A protein surface made of short helices, rich in alanine and leucine and dotted with arginine and histidine, poses an awkward chemical problem. A binder has to cover shallow nonpolar patches without stranding the polar groups beside them. Here that surface belonged to bacterial NADH-quinone oxidoreductase subunit E, and the binder was an 88-residue minibinder.

Target sequence: MSAAGAPQASHPDWRESVALALVRASAARPGPLLPALHALQGHFGYVPAQAVQLLATELNLSRAEVHGVITFYDFFRTTPPGQRIVRICQAEACQAMGSAALSAHAKSRLGIDFHQTTANGAVTLEPVYCLGNCACAPAMLIDERLYGRLDAARFDALVSAEVGP

Starting binder: GGNIELTEEEKKKIRKILREIARRVVETAKEEGLSLKEAKDVLFTAVKYYFFGEGYSEEEIQAILRFMKEDFMDEFLYMYWKEVVKNN

Here is the predicted structure of the unmutated complex.
């Protein structure tokens, strides 16, 4: 029995009928490709290869255009993420409070860069941007839990507690 | 929990958007055989990312999702029944 009871956000398996509904609903706004990609990733955890044809067909785009958008931006995943997603705030308020040093520490501690997953599959490291002031800068998310006033020692303690060694 | 309150003018504008998203969800649910649970999940996800794409803050999006659950959901349930259940 696995004691890797690290909490993991569960995403449903790919199901074409659900994906189709998400893509069609996204077409309610102009420029639907990016909203559709975000909706697919939000629901399934990533944008799987089979989504490219579905998006191309439904949005009347070429497969090359869809693929180009997916690969141009660095925030879409085409493979499932790690069991936990650690996001470090890159907003200006957090940068002024030292998030660059925190990011460098996180990369060294985890052995990965942003948009990469640790070898054991436990953690995916990503940037995140706040839309307003962050009163607890520098901040990070572990999945949906917000943690603030971070330094290297607090980062290590939280990652150990939430993710495991 | 975010506690932003939507104004009546914002609610009116948002309801029109929710209705268009809901119409698309219900049409696809009819065609593809989505259960009510699946249709509701799609609705919530599509609404979230519509307003994310429009530049709304997380707090504003949560207020919109709360408005949808509390005020708009009965309209969605009727739309689903009318198009998916009644017409079968």
């Amino acid at each position: 029995m696995s004691a890797a009871g690290a909490p993991q956000a569960s995403h449903p398996d790919w199901r074409e009928s659900v994906a189709l509904a998400l893509v069609r609903a996204s077409a309610a706004r102009p420029g639907p490709l990016l909203p559709a990609l975000h909706a697919l990733q939000g629901h399934f955890g990533y944008v799987p290869a089979q989504a490219v044809q579905l998006l191309a067909t439904e949005l009347n785009l070429s497969r090359a255009e869809v693929h180009g958008v997916i690969t141009f931006y660095d925030f879409f995943r085409t493979t499932p993420p790690g069991q936990r997603i650690v996001r470090i705030c890159q907003a200006e308020a957090c940068q002024a409070m030292g998030s660059a040093a925190l990011s460098a520490h996180a990369k060294s501690r985890l052995g990965i860069d942003f948009h990469q997953t640790t070898a054991n599959g436990a953690v995916t490291l990503e940037p995140v941007y706040c839309l307003g002031n962050c009163a607890c800068a520098p901040a990070m998310l572990i999945d949906e839990r917000l943690y603030g006033r971070l330094d290297a020692a607090r980062f290590d303690a939280l990652v150990s507690a939430e993710v495991g060694p | 929990g975010g506690n932003i309150e939507l104004t009546e003018e914002e609610k009116k504008k948002i309801r029109k958007i929710l209705r268009e998203i809901a119409r698309r969800v219900v049409e696809t649910a009819k065609e593809e055989g989505l259960s009510l649970k699946e249709a509701k999940d799609v609705l919530f996800t599509a609404v979230k990312y519509y307003f994310f794409g429009e530049g709304y803050s997380e707090e504003e999006i949560q207020a919109i999702l709360r408005f949808m659950k509390e005020d708009f959901m009965d309209e969605f349930l009727y739309m689903y029944w009318k198009e998916v259940v009644k017409n079968n």

Every structure and outcome below was computed, so better and worse refer to predicted interfaces and never to measured affinities. Each step was made on the baseline, the best design up to that point. The first baseline, the starting binder, could not be placed on the target with confidence.

If T45Y was made, the binder was predicted to bind the target worse. Neither threonine nor tyrosine at this position in its second helix gave a reliable binding mode, so there were no contacts to explain the result. The baseline stayed.

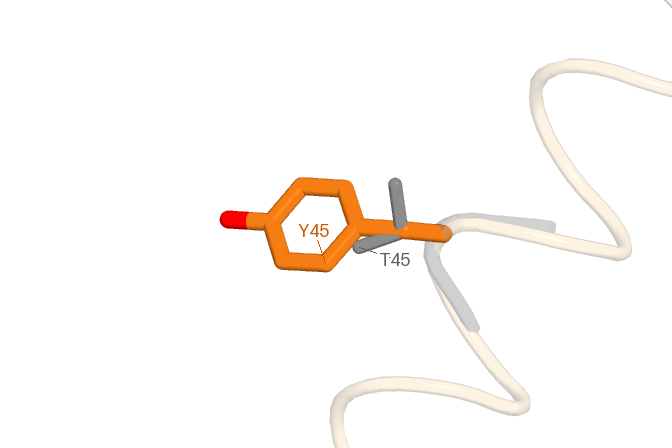
T45Y with the old binder laid onto the new pose, in the close-up colours of gray for the old side chain, orange for the new and blue for target residues, none of which is near enough to draw here. Here and below, any dashes link polar atoms that lie close in one sampled model; some don't hold up in repeat predictions, and the text doesn't count them.

When E38D+Y50E was introduced, predicted binding declined. The pair shortened one acid and replaced an aromatic ring with another acid, both in the second helix. The placement remained uncertain, neither mutation could be singled out, and both were dropped.

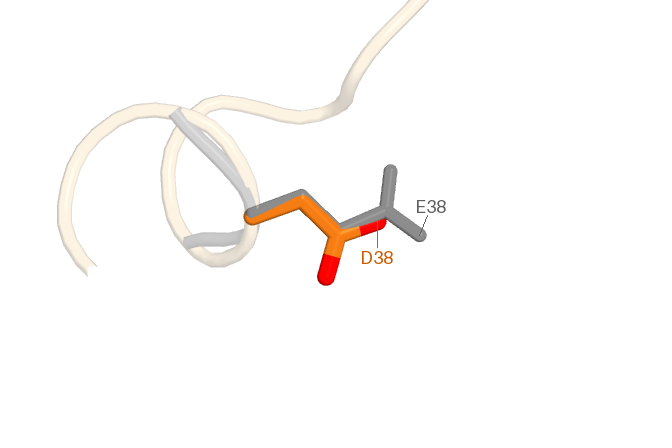
E38D with the old binder laid onto the new pose, and no target residue in range.

The binder was next altered by E20R+E31R, and its predicted grip loosened. Two negative charges on the first helix became positive. With still no dependable model of the complex, the loss could not be traced to any contact, and the starting design was kept.

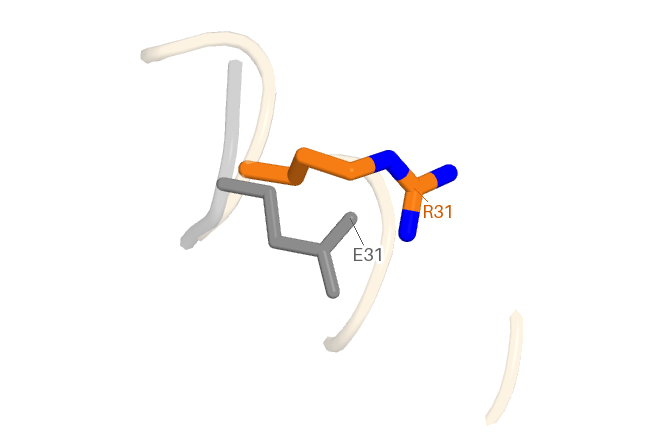
E31R with the old binder laid onto the new pose, and no target residue nearby.

The predicted interaction between the target and the T45Y+E54D variant benefited. A defined binding mode now appeared. The binder's Y45 lay against target P7, A39, G42 and H43 and hydrogen-bonded to the backbone of G42, while its D54 formed a salt bridge with target R29. Tyrosine suits such a patch, since its ring can cover small residues while its hydroxyl finds a polar partner. Yet T45Y alone had fared worse, so the gain needed E54D, whether by itself or in concert with the tyrosine. The pair became the baseline.

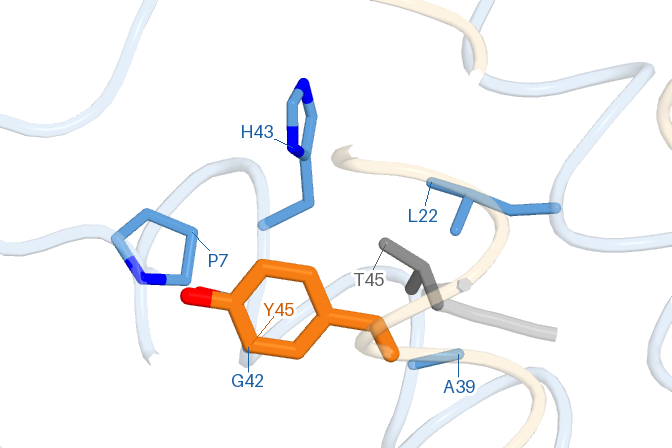
T45Y beside target P7, L22, A39, G42 and H43.

Under I21V+F52K, the modelled interface became stronger. In the binder's first helix, V21 only grazed target A25 and A28, as isoleucine had. In the second, F52 had rested on target H38, whereas lysine made no lasting contact. These contacts do not explain the gain, and neither mutation was tested alone. Both were carried forward.

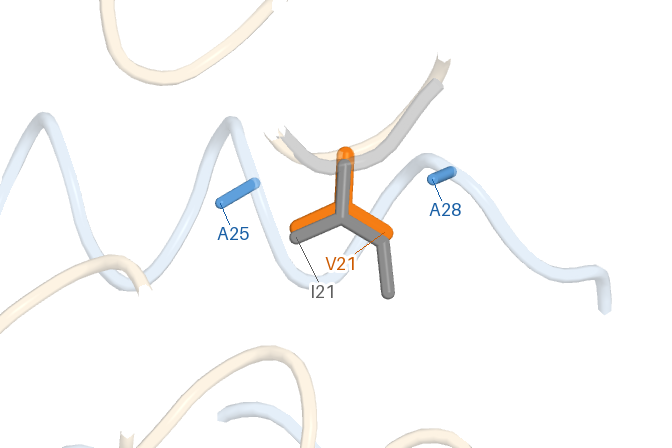
I21V beside target A25 and A28.

The binder bearing A46V was predicted to engage the target more tightly than the baseline did. Alanine at this second-helix position had touched only target A25, and valine reached L22 as well. Its two extra methyl groups probably filled nonpolar space between the helices. The binder's Y49 lost contact with target P35, and its G53 lost a backbone hydrogen bond to target R29, but the balance was favorable and V46 was kept.

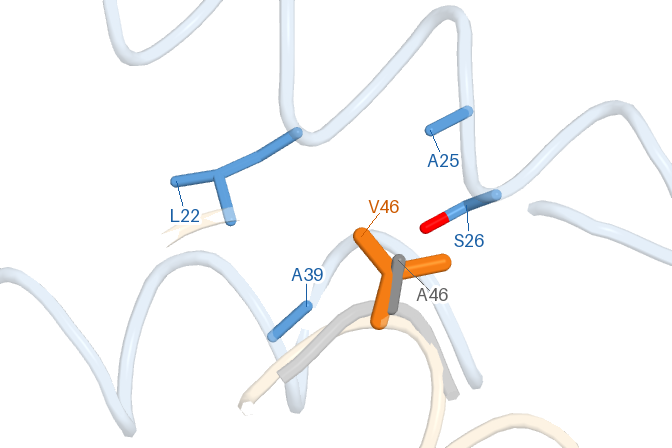
A46V among target L22, A25, S26 and A39.

If E38Q+D54S was made, the binder was expected to bind far worse. Its E38 had formed a salt bridge with target R15 and leaned on V18, while its D54 had paired with target R29. Glutamine and serine can hydrogen-bond but carry no charge, and the variant had no trustworthy pose. Losing both salt bridges was a likely cause, though their shares could not be separated. The baseline stood.

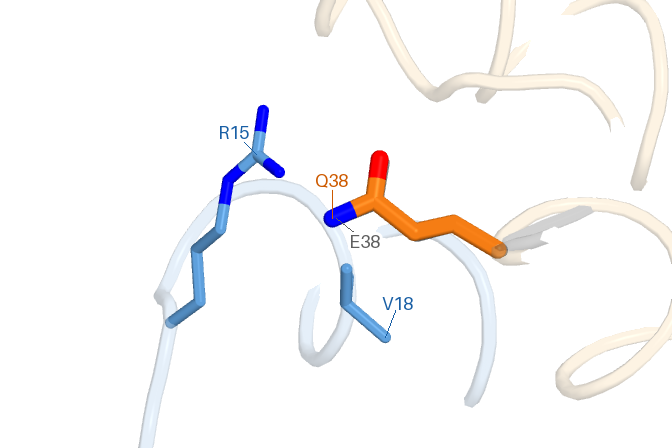
E38Q laid onto the earlier pose, beside target R15 and V18.

When L34F+E38L was introduced, predicted binding fell steeply. The binder's L34, in the loop between its first two helices, had nestled against target S17 and V18. Phenylalanine may have been too bulky there, and leucine at 38 could not pair with target R15. Either could explain why the complex was no longer confidently modelled, and both were discarded.

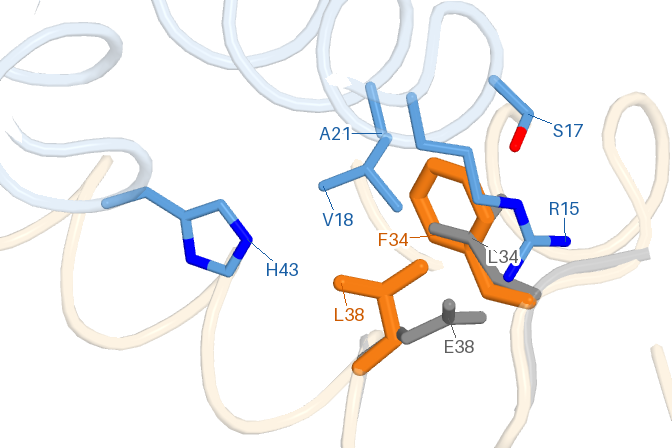
L34F+E38L laid onto the earlier pose, among target R15, S17, V18, A21 and H43.

The binder was then altered by R24E+E38T, which loosened its predicted grip. The binder's R24, on the first helix, had hydrogen-bonded to the backbone of the target's own R24 and lain along that residue, A25 and A28. Glutamate cannot donate such a bond, and threonine at 38 offered no charge to target R15. The binder shifted to another pose, in which neither new residue held a contact. The pair was not kept.

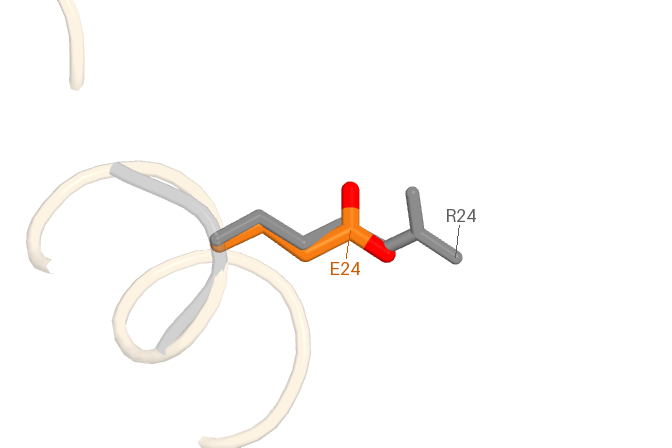
R24E with the old binder laid onto the new pose, and no target residue within reach.

The modelled interaction between the target and the E38W+D41Y variant suffered. Two second-helix acids became large aromatics, giving up the salt bridge from E38 to target R15 and the contact of D41 with target H43. The pose changed, and neither ring settled on the target. Added hydrophobic bulk apparently did not replace what the acids had supplied, so the baseline remained.

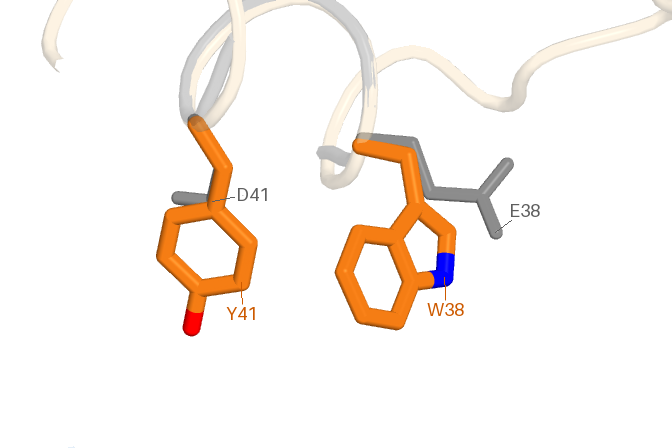
E38W+D41Y with the old binder laid onto the new pose, and no target residue close by.

Under V25K+Y50V, the predicted interface became much weaker. The binder's V25, in the first helix, had only brushed target A25, but its Y50 had covered target A28 and R29 and made a backbone hydrogen bond with R29. In the variant's different pose, neither position kept a stable contact. Removing the ring was a plausible cause, although a lysine charge near the interface may also have hurt. Both were rejected.

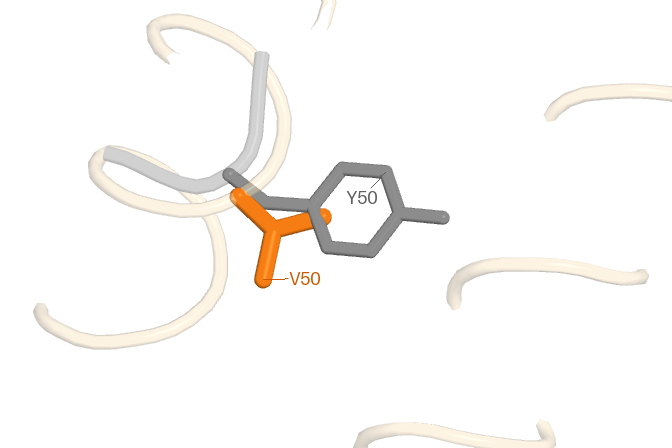
Y50V with the old binder laid onto the new pose, and no target residue near enough to show.

The binder bearing E38D was predicted to hold the target more tightly than the baseline did. Aspartate kept both the salt bridge to target R15 and the contact with V18, so the contacts alone do not account for the gain. A shorter acid has less flexibility to lose on binding, which may have helped. The same mutation had been part of a losing pair with Y50E, but on a binder with no settled pose. This time D38 entered the baseline.

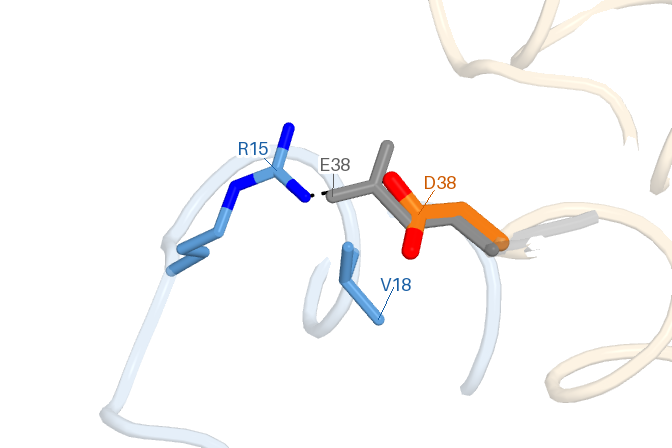
E38D beside target R15 and V18.

If K52W was made, the binder was predicted to bind better. Where lysine had held no contact, tryptophan spread over target L34, P35 and H38, and the backbone hydrogen bond from the binder's G53 to target R29 returned. The original phenylalanine had reached only H38 and had proved dispensable, so the advantage probably came from the wider reach of the indole ring. W52 was carried forward.

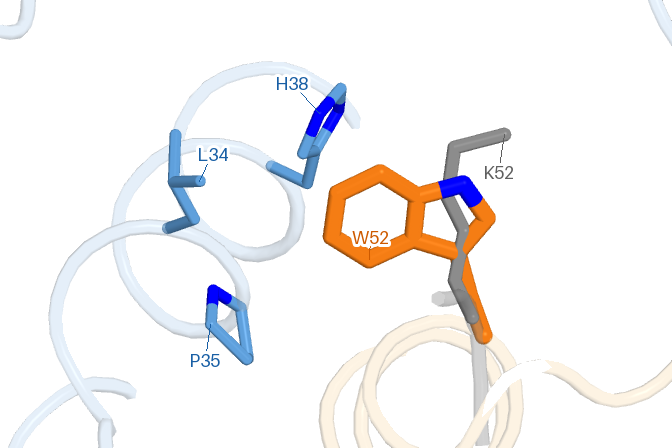
K52W with the old binder laid onto the new pose, beside target L34, P35 and H38.

When Y49R+E58L was introduced, predicted binding declined sharply. The binder's Y49 had lain across target P35, H38 and A39, whereas E58, in its third helix, had no regular partner. The variant could not be placed reliably. Trading a well-seated ring for a flexible cation seems the likelier cause, but the two mutations were not separated, and neither was kept.

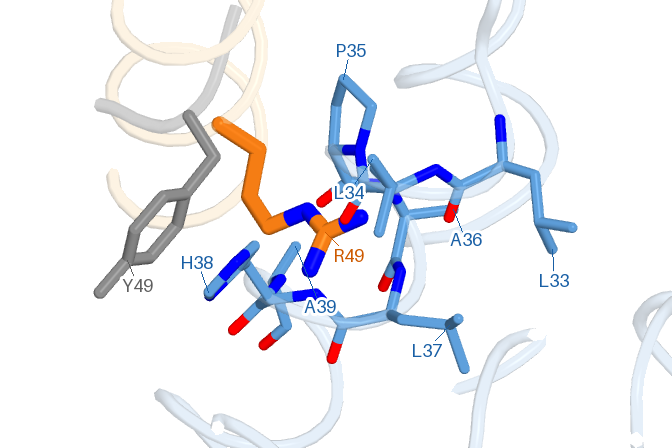
Y49R laid onto the earlier pose, beside target L33 through A39.

The binder was altered by V21M, and its predicted grip loosened. Valine had lightly touched target A25 and A28. Methionine grazed only A25, and the binder's Y50 also lost its contact with target A28. The longer side chain may have disturbed the packing nearby, so valine stayed.

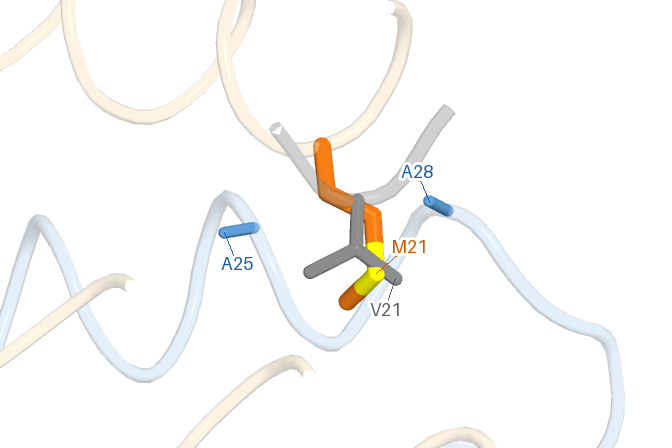
V21M beside target A25 and A28.

The predicted interaction between the target and the T28V variant suffered. Threonine, on the binder's first helix, had sat against target L20 and A21, and valine kept both while adding target R24. The contacts therefore do not explain the decline. The two side chains have nearly the same shape, which suggests a role for the hydroxyl. T28 was retained.

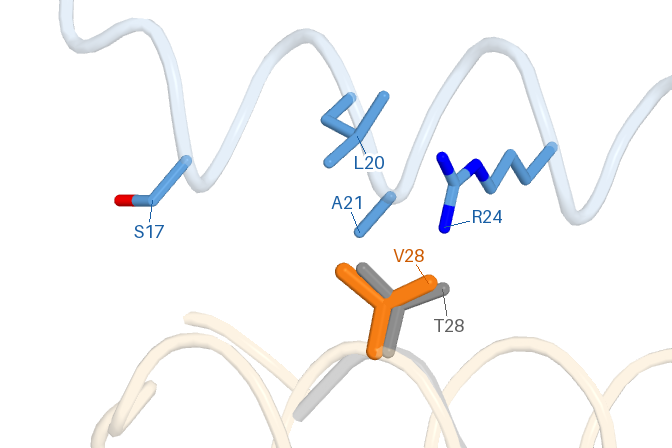
T28V among target S17, L20, A21 and R24.

Under Y45H+Y50Q, the modelled interface became far weaker. Histidine preserved the tyrosine's contacts with target A39, G42 and H43, including the hydrogen bond. Glutamine at 50 still touched target R29 but lost A28 and the backbone hydrogen bond. The binder's W52 also slipped off target P35, and its G53 lost its bond to R29. This pattern points toward position 50, without clearing the histidine. The baseline was unchanged.

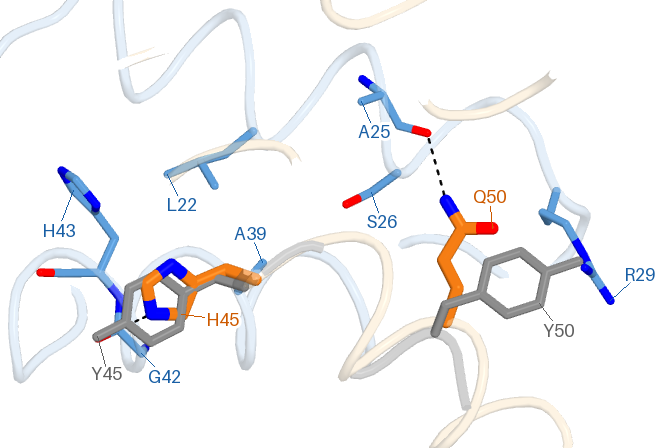
Y45H+Y50Q among target L22, A25, S26, R29, A39, G42 and H43.

The best design overall was thus the one reached with K52W. It differed from the start by I21V+E38D+T45Y+A46V+F52W+E54D, and it had a confidently modelled interface and far better predicted binding.

Final binder: GGNIELTEEEKKKIRKILREVARRVVETAKEEGLSLKDAKDVLFYVVKYYFWGDGYSEEEIQAILRFMKEDFMDEFLYMYWKEVVKNN

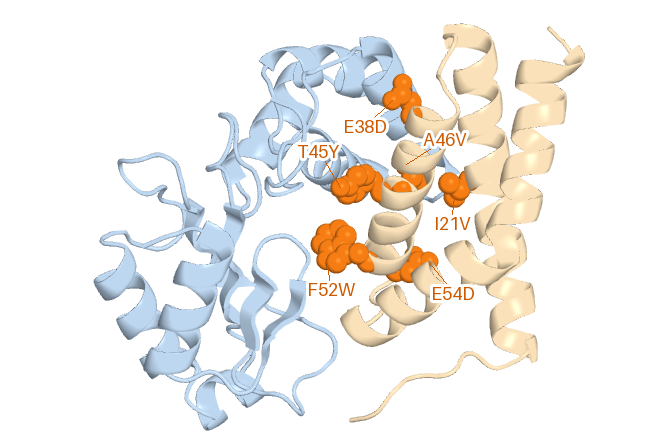
The final complex, with the target in pale blue, the binder in pale orange and the side chains that differ from the start as orange spheres.

For this target, the predictions favor a binder whose second helix has a nonpolar middle and an acid near each end. Aspartates at binder positions 38 and 54 pair with target R15 and R29. Between them, V42 and V46 fit against target A21, L22 and A25. Aromatic rings cover the flanks, with Y45 on target G42 and H43, Y49 and W52 around P35 and H38, and Y50 on A28 and R29. From the first helix and loop, the favored design supplies R24 as a donor to the target's backbone, E31 as a partner for target R24, T28 against L20 and A21, a compact V21, and L34 against S17 and V18.

The predictions argue against removing the charge at 38 or 54, or replacing the tyrosines at 49 and 50, although those mutations were all tested in pairs. Single mutations also warn against methionine at 21 and valine at 28. Extra bulk was favored at 46 and 52, where it reached more of the target's nonpolar surface.